Nanobody substitutions against the RNA-binding protein KhpA from Chloroflexota

Target sequence: MAETSDRNEEDTRDFSDEDGSPVDAMREMIEYIARALASNPDNVSVTDEGDGDHIFLRLSVDDEDKGKVIGRNGRVAQSMRSLLRVAAVKTDTRVSLEID

Starting nanobody, numbered sequentially along the chain: QVQLQESGGGLVQAGGSLRLSCAASGNLSNILLIGWYRQAPGKERELVAGILVKRTIIYADSVKGRFTISRDNAKNTVYLQMNSLKPEDTAVYYCAVTKLSIDGGRPLDTYWGQGTQVTVSS

The two are predicted to dock like this:
């Protein structure tokens, strides 16, 4: 990759050092969303399982927070599933989200 | 509300390089994904490169090793460096931000730039 001396204000260094797997990125997105919505963010957890062809994400929250992460008419859950589909496009990986 | 201004597209010969820029302004809190999508004629819009909330970078397989996404946090600008361009990279390229919003009836929303044409001739 060619660098130019004219890019003195560009901050590119950190992204290359934090290369993560698509599964980690998906888990982090769901954790972030759920923690932002939950009354008890410390009890939010997301686990992943499955193999390279099919990834299952399991979101766990306190009972009082379940409605917040599902949302009215399931809109929050559907939005999370849509974002996961975008994140999975590069690998042809199937991703499922279950909310306990 | 997020405003996105793209620049850097154009016509280039196969094997050449281009650098796209996307300046973001407005309410930039709670960003979950910022990056670049492309849409070729007759095809669906697809994510090309993105930066997730914890700085995780993802790339479409077709551009891995040739494209590099980066950002300048001081300028709220995201870049896409495109090297070793091929005719199949020809598309309209869009900068996009997906963020968490608590004010709308929708918890996630995606804001799009106007798009910039990239044309790679053989």
């Amino acid at each position: 990759m060619a660098e130019t001396s004219d890019r003195n204000e560009e901050d590119t260094r950190d992204f290359s050092d934090e290369d993560g797997s698509p599964v980690d990125a998906m888990r982090e997105m769901i954790e972030y969303i759920a923690r932002a919505l939950a009354s008890n963010p410390d009890n939010v957890s997301v686990t992943d399982e499955g193999d390279g062809d099919h990834i299952f994400l399991r979101l766990s929250v306190d009972d009082e927070d379940k409605g917040k992460v599902i949302g009215r008419n399931g809109r929050v859950a559907q939005s999370m599933r849509s974002l996961l589909r975008v994140a999975a496009v590069k690998t042809d990986t199937r991703v499922s989200l279950e909310i306990d | 509300q997020v405003q996105l201004q793209e620049s850097g597209g154009g016509l280039v010969q196969a094997g050449g390089s281009l650098r796209l820029s996307c300046a973001a302004s407005g309410n930039l809190s709670n960003i979950l994904l910022i990056g670049w999508y492309r849409q070729a004629p007759g095809k669906e819009r697809e994510l090309v490169a993105g930066i997730l909330v914890k700085r995780t970078i993802i790339y479409a397989d077709s551009v891995k090793g040739r494209f590099t996404i980066s950002r300048d946090n001081a300028k709220n600008t995201v870049y896409l460096q495109m090297n070793s361009l091929k005719p199949e990279d020809t598309a309209v390229y869009y900068c996009a931000v997906t963020k968490l919003s608590i004010d709308g009836g929708r918890p996630l929303d995606t804001y799009w730039g106007q798009g910039t044409q990239v044309t790679v001739s053989s």

All structures and effects on binding described here were computed, and should be read as plausible estimates rather than measurements.

Trial 1. When I102→L + G105→D + R106→N were introduced into CDR3, the predicted complex was far tighter than the starting one. D105 formed a salt bridge with target R72, where glycine had only grazed R75. N106 hydrogen-bonded to target S79 and L102 brushed target A36 and L37, whereas neither predecessor had a steady partner. Removing a positive charge and adding a negative one plausibly suited this arginine-bearing patch, but the pose also shifted, and no substitution could be credited alone. This design became the reference, replaced only when a trial improved on it.

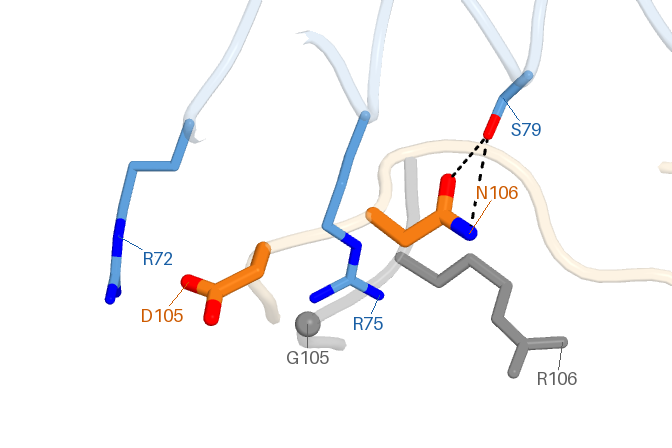
R106→N and G105→D with target R72, R75 and S79, showing old side chains in gray, new ones in orange and target residues in blue. Here and below, any dashes link polar atoms that lie close in one sampled model; the discussion ignores those that don't recur across predictions.

Trial 2. Our calculations indicated that L32→I + K54→N + R55→Y was roughly neutral toward complex formation. In CDR1, I32 kept leucine's contacts with target M29, Y32 and I33 but lost L83. In CDR2, Y55 gave up the salt bridge to target E28, while N54 hydrogen-bonded to that glutamate in a shifted pose. One polar contact may have compensated for the other. The reference stayed.

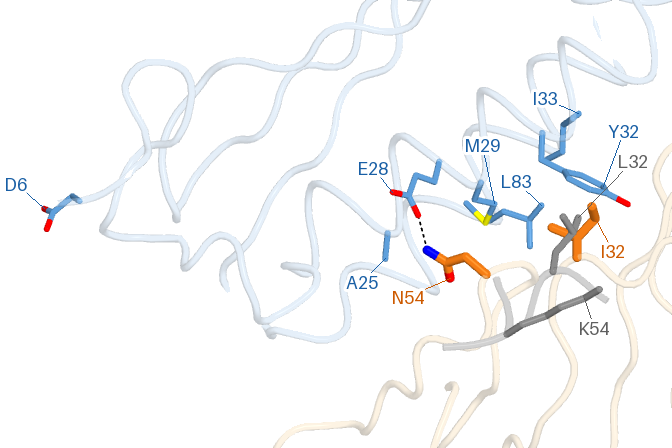
L32→I and K54→N with target residues including E28, M29, Y32, I33 and L83.

Trial 3. The computed verdict on I57→E + Y59→G + L108→P was greatly reduced binding. No reliable binding arrangement emerged, so only the old contacts offered clues. CDR3 residue L108 had rested against target I33, S79 and M80, while CDR2 residues I57 and Y59 touched the target only lightly. Proline may have removed hydrophobic packing and distorted CDR3, though the other substitutions could also have contributed.

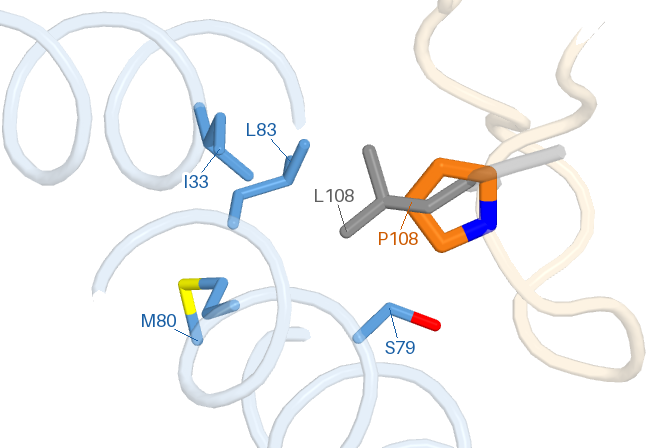
L108→P with target I33, S79, M80 and L83.

Trial 4. Under L32→Q + K54→R + Y59→F, interaction with the target was predicted to be disfavored. Q32 retained target Y32 and L83 but lost M29 and I33, consistent with a polar amide fitting poorly among hydrophobic side chains. R54 gained a salt bridge to target E28, and F59 grazed target V89 as tyrosine had. The pose shifted, and framework residues Y37 and L47 lost their contacts with target V86 and V89, respectively.

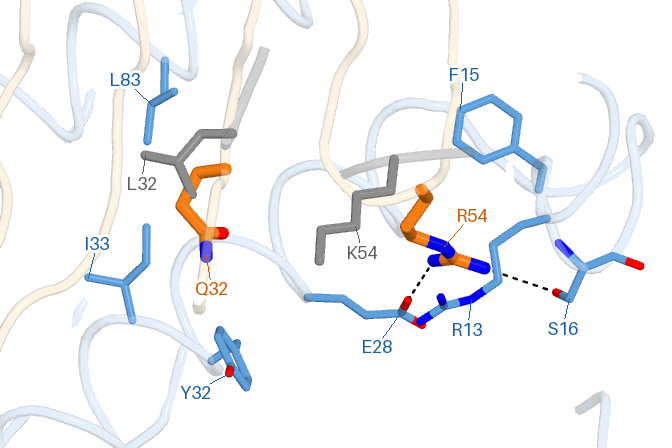
L32→Q and K54→R with target residues including E28, Y32, I33 and L83.

Trial 5. The Y59→V + L100→Y + D105→E variant was predicted to lose much of the reference's affinity. It adopted a different pose, with CDR3 residue Y100 against target M29 and L83, where leucine had met Y32. E105 sat near the like charge of target D19 instead of pairing with R72, and V59 had no steady partner. These contacts could have been consequences of the rearrangement as easily as causes.

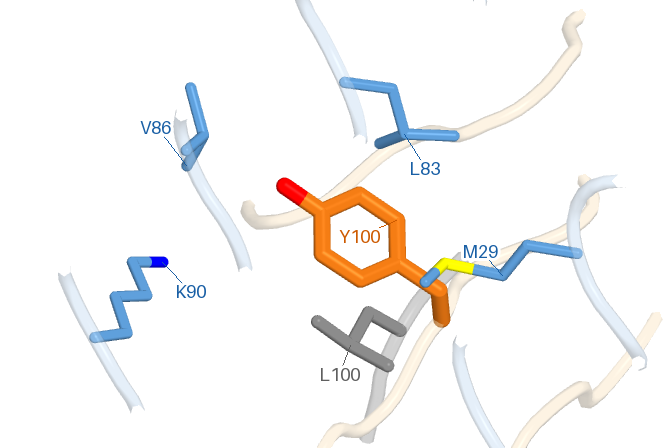
L100→Y with target M29, L83, V86 and K90, with the old binder laid onto the new pose.

Trial 6. The N30→T + T56→D + L100→F substitutions compromised predicted affinity. T30 lost asparagine's hydrogen bond to target Y32, and D56 exchanged packing against target A25 for a salt bridge with K90. F100 reached beyond target Y32 to I33, A36 and L37. However, the pose shifted, separating binder L32 from target M29 and loosening the framework contacts. The larger ring's local gains may have come at the expense of the overall fit.

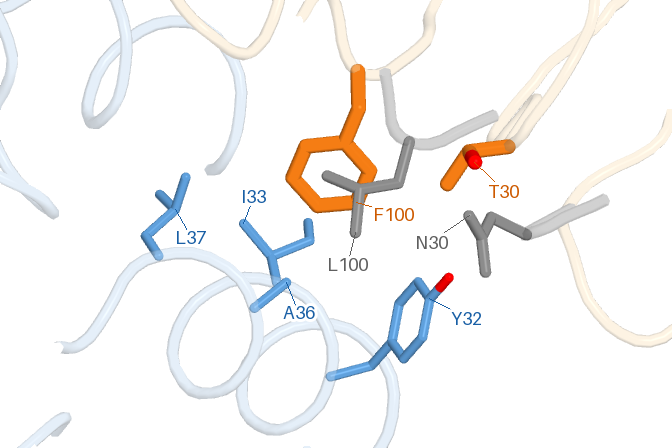
L100→F and N30→T with target Y32, I33, A36 and L37.

Trial 7. When L32→Q + I57→L + Y59→K were introduced, the modelled complex was far weaker. Q32 merely brushed target Y32 and L83, giving up leucine's close hydrophobic fit. L57 remained peripheral, while K59 moved from target V89 to R13. The pose shifted and the framework contacts with target V86 and V89 were lost again. The resemblance to trial 4 cast suspicion on the shared glutamine, without isolating it.

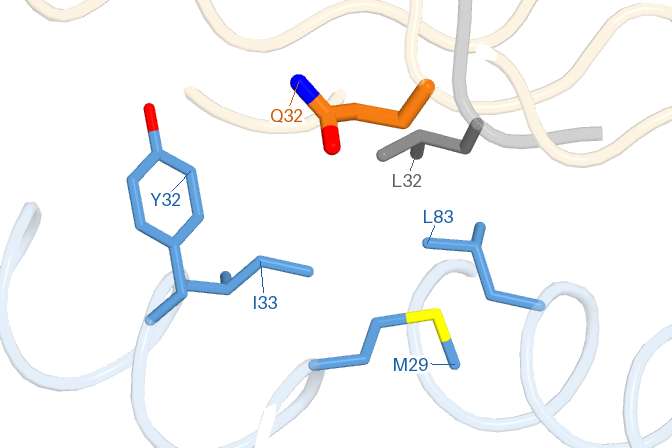
L32→Q with target M29, Y32, I33 and L83.

Trial 8. Our calculations indicated that L52→I + V53→M + P107→I favored complex formation. In CDR2, the longer, flexible M53 lay against target M29 and Y32, where valine had met A25 and M29, and I52 kept target A25 but lost A87. In CDR3, I107 contacted target V76 and S79 instead of L37 and V76, and binder L108 gained target L83. Binder N106 now hydrogen-bonded to target R75 instead of S79. A closer nonpolar fit along the target's helices was the likely explanation, and all three substitutions entered the new reference.

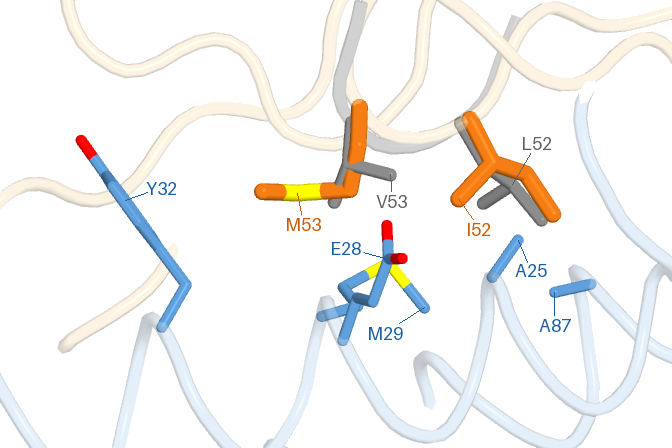
V53→M and L52→I with target A25, E28, M29, Y32 and A87.

Trial 9. The computed verdict on L32→I + Y59→L + L100→T was reduced binding. I32 lost target M29 and I33, and the smaller, more polar T100 also lost I33, keeping only Y32. L59 grazed target K90 instead of V89. Because L32→I had been tolerated in trial 2, thinning the packing around target I33 from two positions at once was a more plausible cause than that substitution alone.

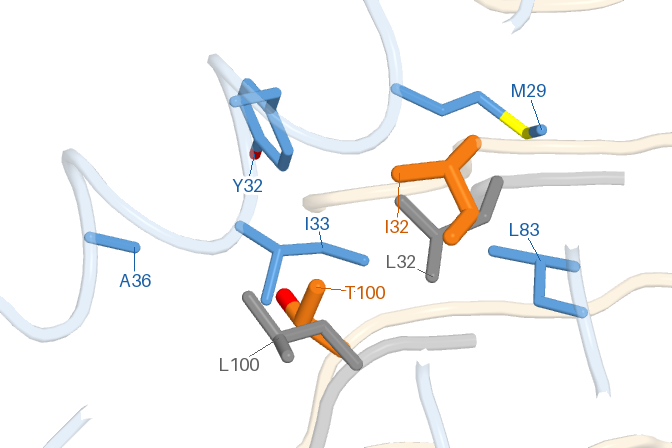
L32→I and L100→T with target M29, Y32, I33, A36 and L83.

Trial 10. Under N30→F + M53→Y + D105→A, the modelled interaction was strongly disfavored. F30 still lay against target Y32 but could not supply asparagine's side-chain hydrogen bond. Y53 added target E28 to methionine's partners, and A105 brushed target R75 and V76, where aspartate had by now only grazed R72. Binder L100 lost contact with target Y32. Two new aromatic rings may have crowded that tyrosine, although the contacts did not fully explain so large a drop.

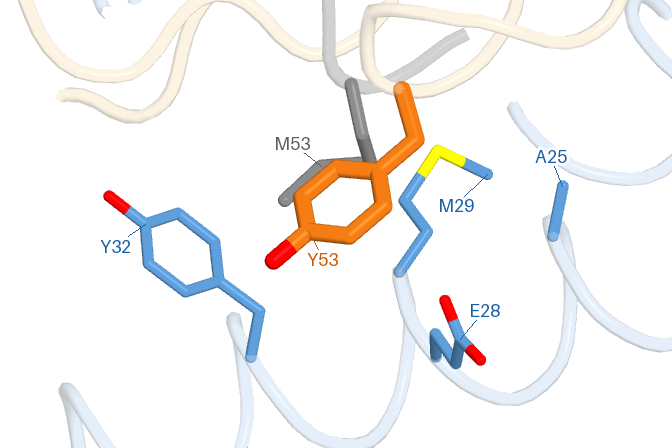
M53→Y with target A25, E28, M29 and Y32.

Trial 11. The T98→R + L100→T + I107→V variant was expected to lose a great deal of affinity, and could not be placed reliably on the target. In the reference, T98 had lightly touched target L83, L100 had covered Y32 and I33, and I107 had met V76 and S79. Putting a long, charged side chain beside a target leucine while shrinking two hydrophobic residues probably undermined the fit of CDR3.

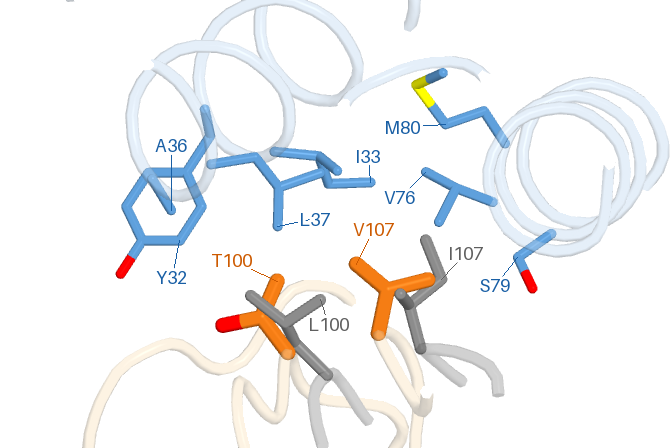
I107→V and L100→T with target residues including Y32, I33, V76 and S79.

Trial 12. The R55→T + Y59→S + L102→F substitutions largely spared predicted affinity. T55 lost the salt bridge to target E28, while F102 settled against target A36 and L37, which leucine had only brushed. S59 touched target V89 as lightly as tyrosine had. Either the added packing offset the lost bridge, or neither mattered much. The reference was retained.

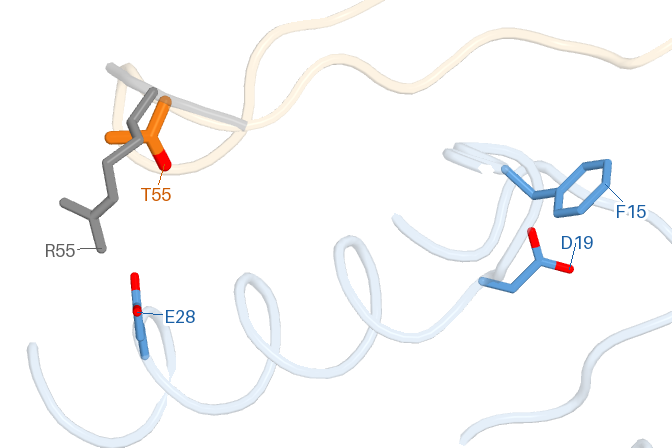
R55→T with target F15, D19 and E28.

Trial 13. When L32→V + I58→V + Y59→P were introduced, the predicted complex was far weaker. The shorter V32 kept only target Y32, and V58 lost isoleucine's packing with target P22, A87 and V89. P59 grazed target K90 and may have disturbed the backbone, since binder L47, T56 and I57 also lost contacts. A new salt bridge between binder D105 and target R75 apparently could not make up for the missing hydrophobic contact.

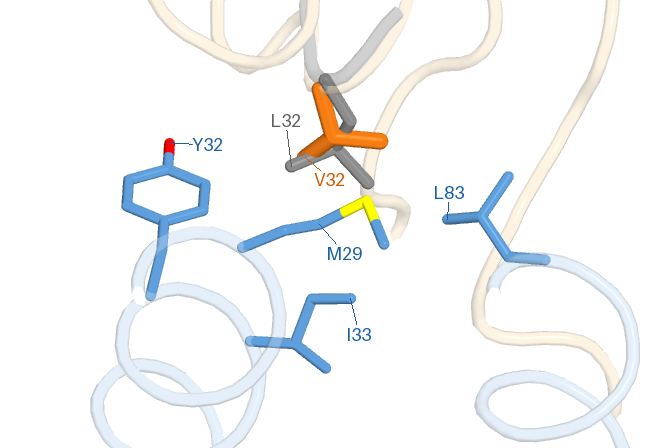
L32→V with target M29, Y32, I33 and L83.

Trial 14. Our calculations indicated that M53→I + T56→R + N106→W strongly disfavored complex formation. I53 exchanged target M29 for E28, and W106 replaced the hydrogen bond to target R75 with packing against L37. R56 left target A25 and formed salt bridges with D19 and E28. The pose shifted, costing binder N30 its hydrogen bond and binder L32 its contacts with target M29 and L83. The new charge pairs seemed a poor trade for that fit.

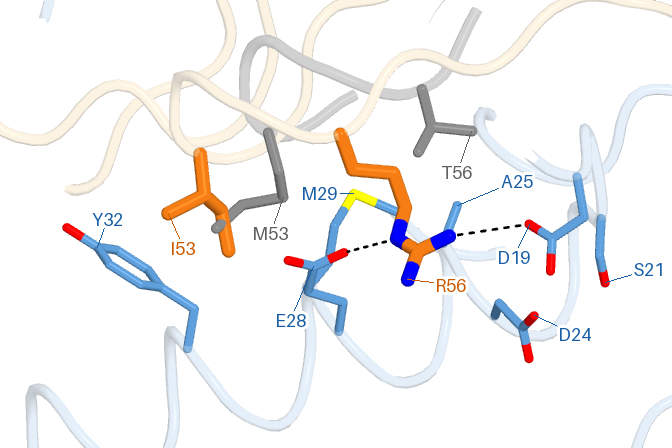
T56→R and M53→I with target residues including D19, A25, E28, M29 and Y32.

Trial 15. The computed verdict on N30→I + R55→S + Y59→W was reduced binding. I30 stayed against target Y32 without the hydrogen bond, S55 lost the salt bridge to target E28, and W59, despite its size, only skimmed target V89. Losing that bridge had been tolerated in trials 2 and 12, but here a second polar contact went too, and nothing new compensated.

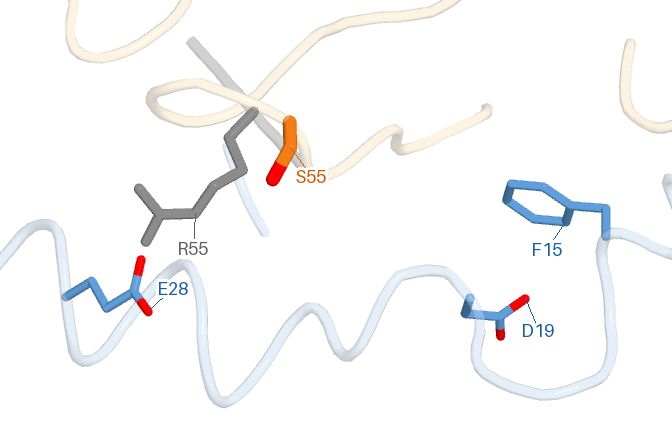
R55→S with target F15, D19 and E28.

Trial 16. Under N30→G + I57→T + D105→P, the predicted interaction was essentially unaffected. G30 lost the hydrogen bond and only brushed target Y32, T57 lost isoleucine's contact with target F15, and P105 gave up the light touch on target R72. Binder I107 gained target L37 while binder L108 lost target L83. None of the three replaced side chains therefore appeared indispensable, and the reference stayed.

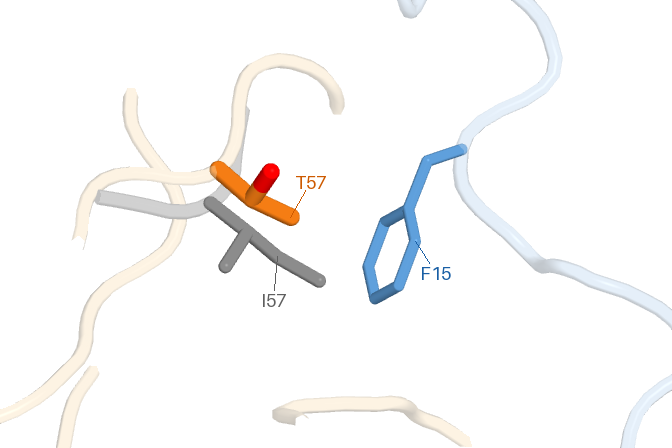
I57→T with target F15.

The best design overall was that of trial 8, predicted to bind far better than the start and modelled with a confident interface. It carried L52→I + V53→M + I102→L + G105→D + R106→N + P107→I.

Final sequence: QVQLQESGGGLVQAGGSLRLSCAASGNLSNILLIGWYRQAPGKERELVAGIIMKRTIIYADSVKGRFTISRDNAKNTVYLQMNSLKPEDTAVYYCAVTKLSLDGDNILDTYWGQGTQVTVSS

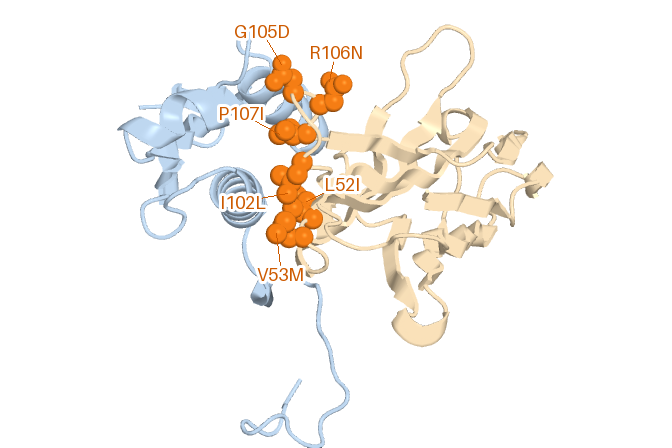
The whole final complex, with the target in pale blue, the binder in pale orange and side chains that differ from the start as orange spheres.

The predictions favored well-fitted nonpolar side chains against KhpA's helices. Binder L32, M53 and L100 covered the patch formed by target M29, Y32 and I33, while I107 and L108 covered target V76, S79 and L83. Binder Y37, L47 and I58 met the region around target V86 and V89, and I52 and T56 met target A25. Leucine appeared the safest choice at binder positions 32, 100 and 108, methionine at 53, and isoleucine at 58 and 107, although no trial tested a substitution alone.

Polar contacts seemed more negotiable. Binder N30, R55 and D105 were each replaced in some trial without a predicted penalty, and positions 57, 59 and 102 also allowed some variation. The uncharged N106 suited the area around target R75. The predictions argued against shortening the central hydrophobic residues or making them polar, placing aromatic rings at binder positions 53 or 100, and accepting new salt bridges at the cost of existing packing.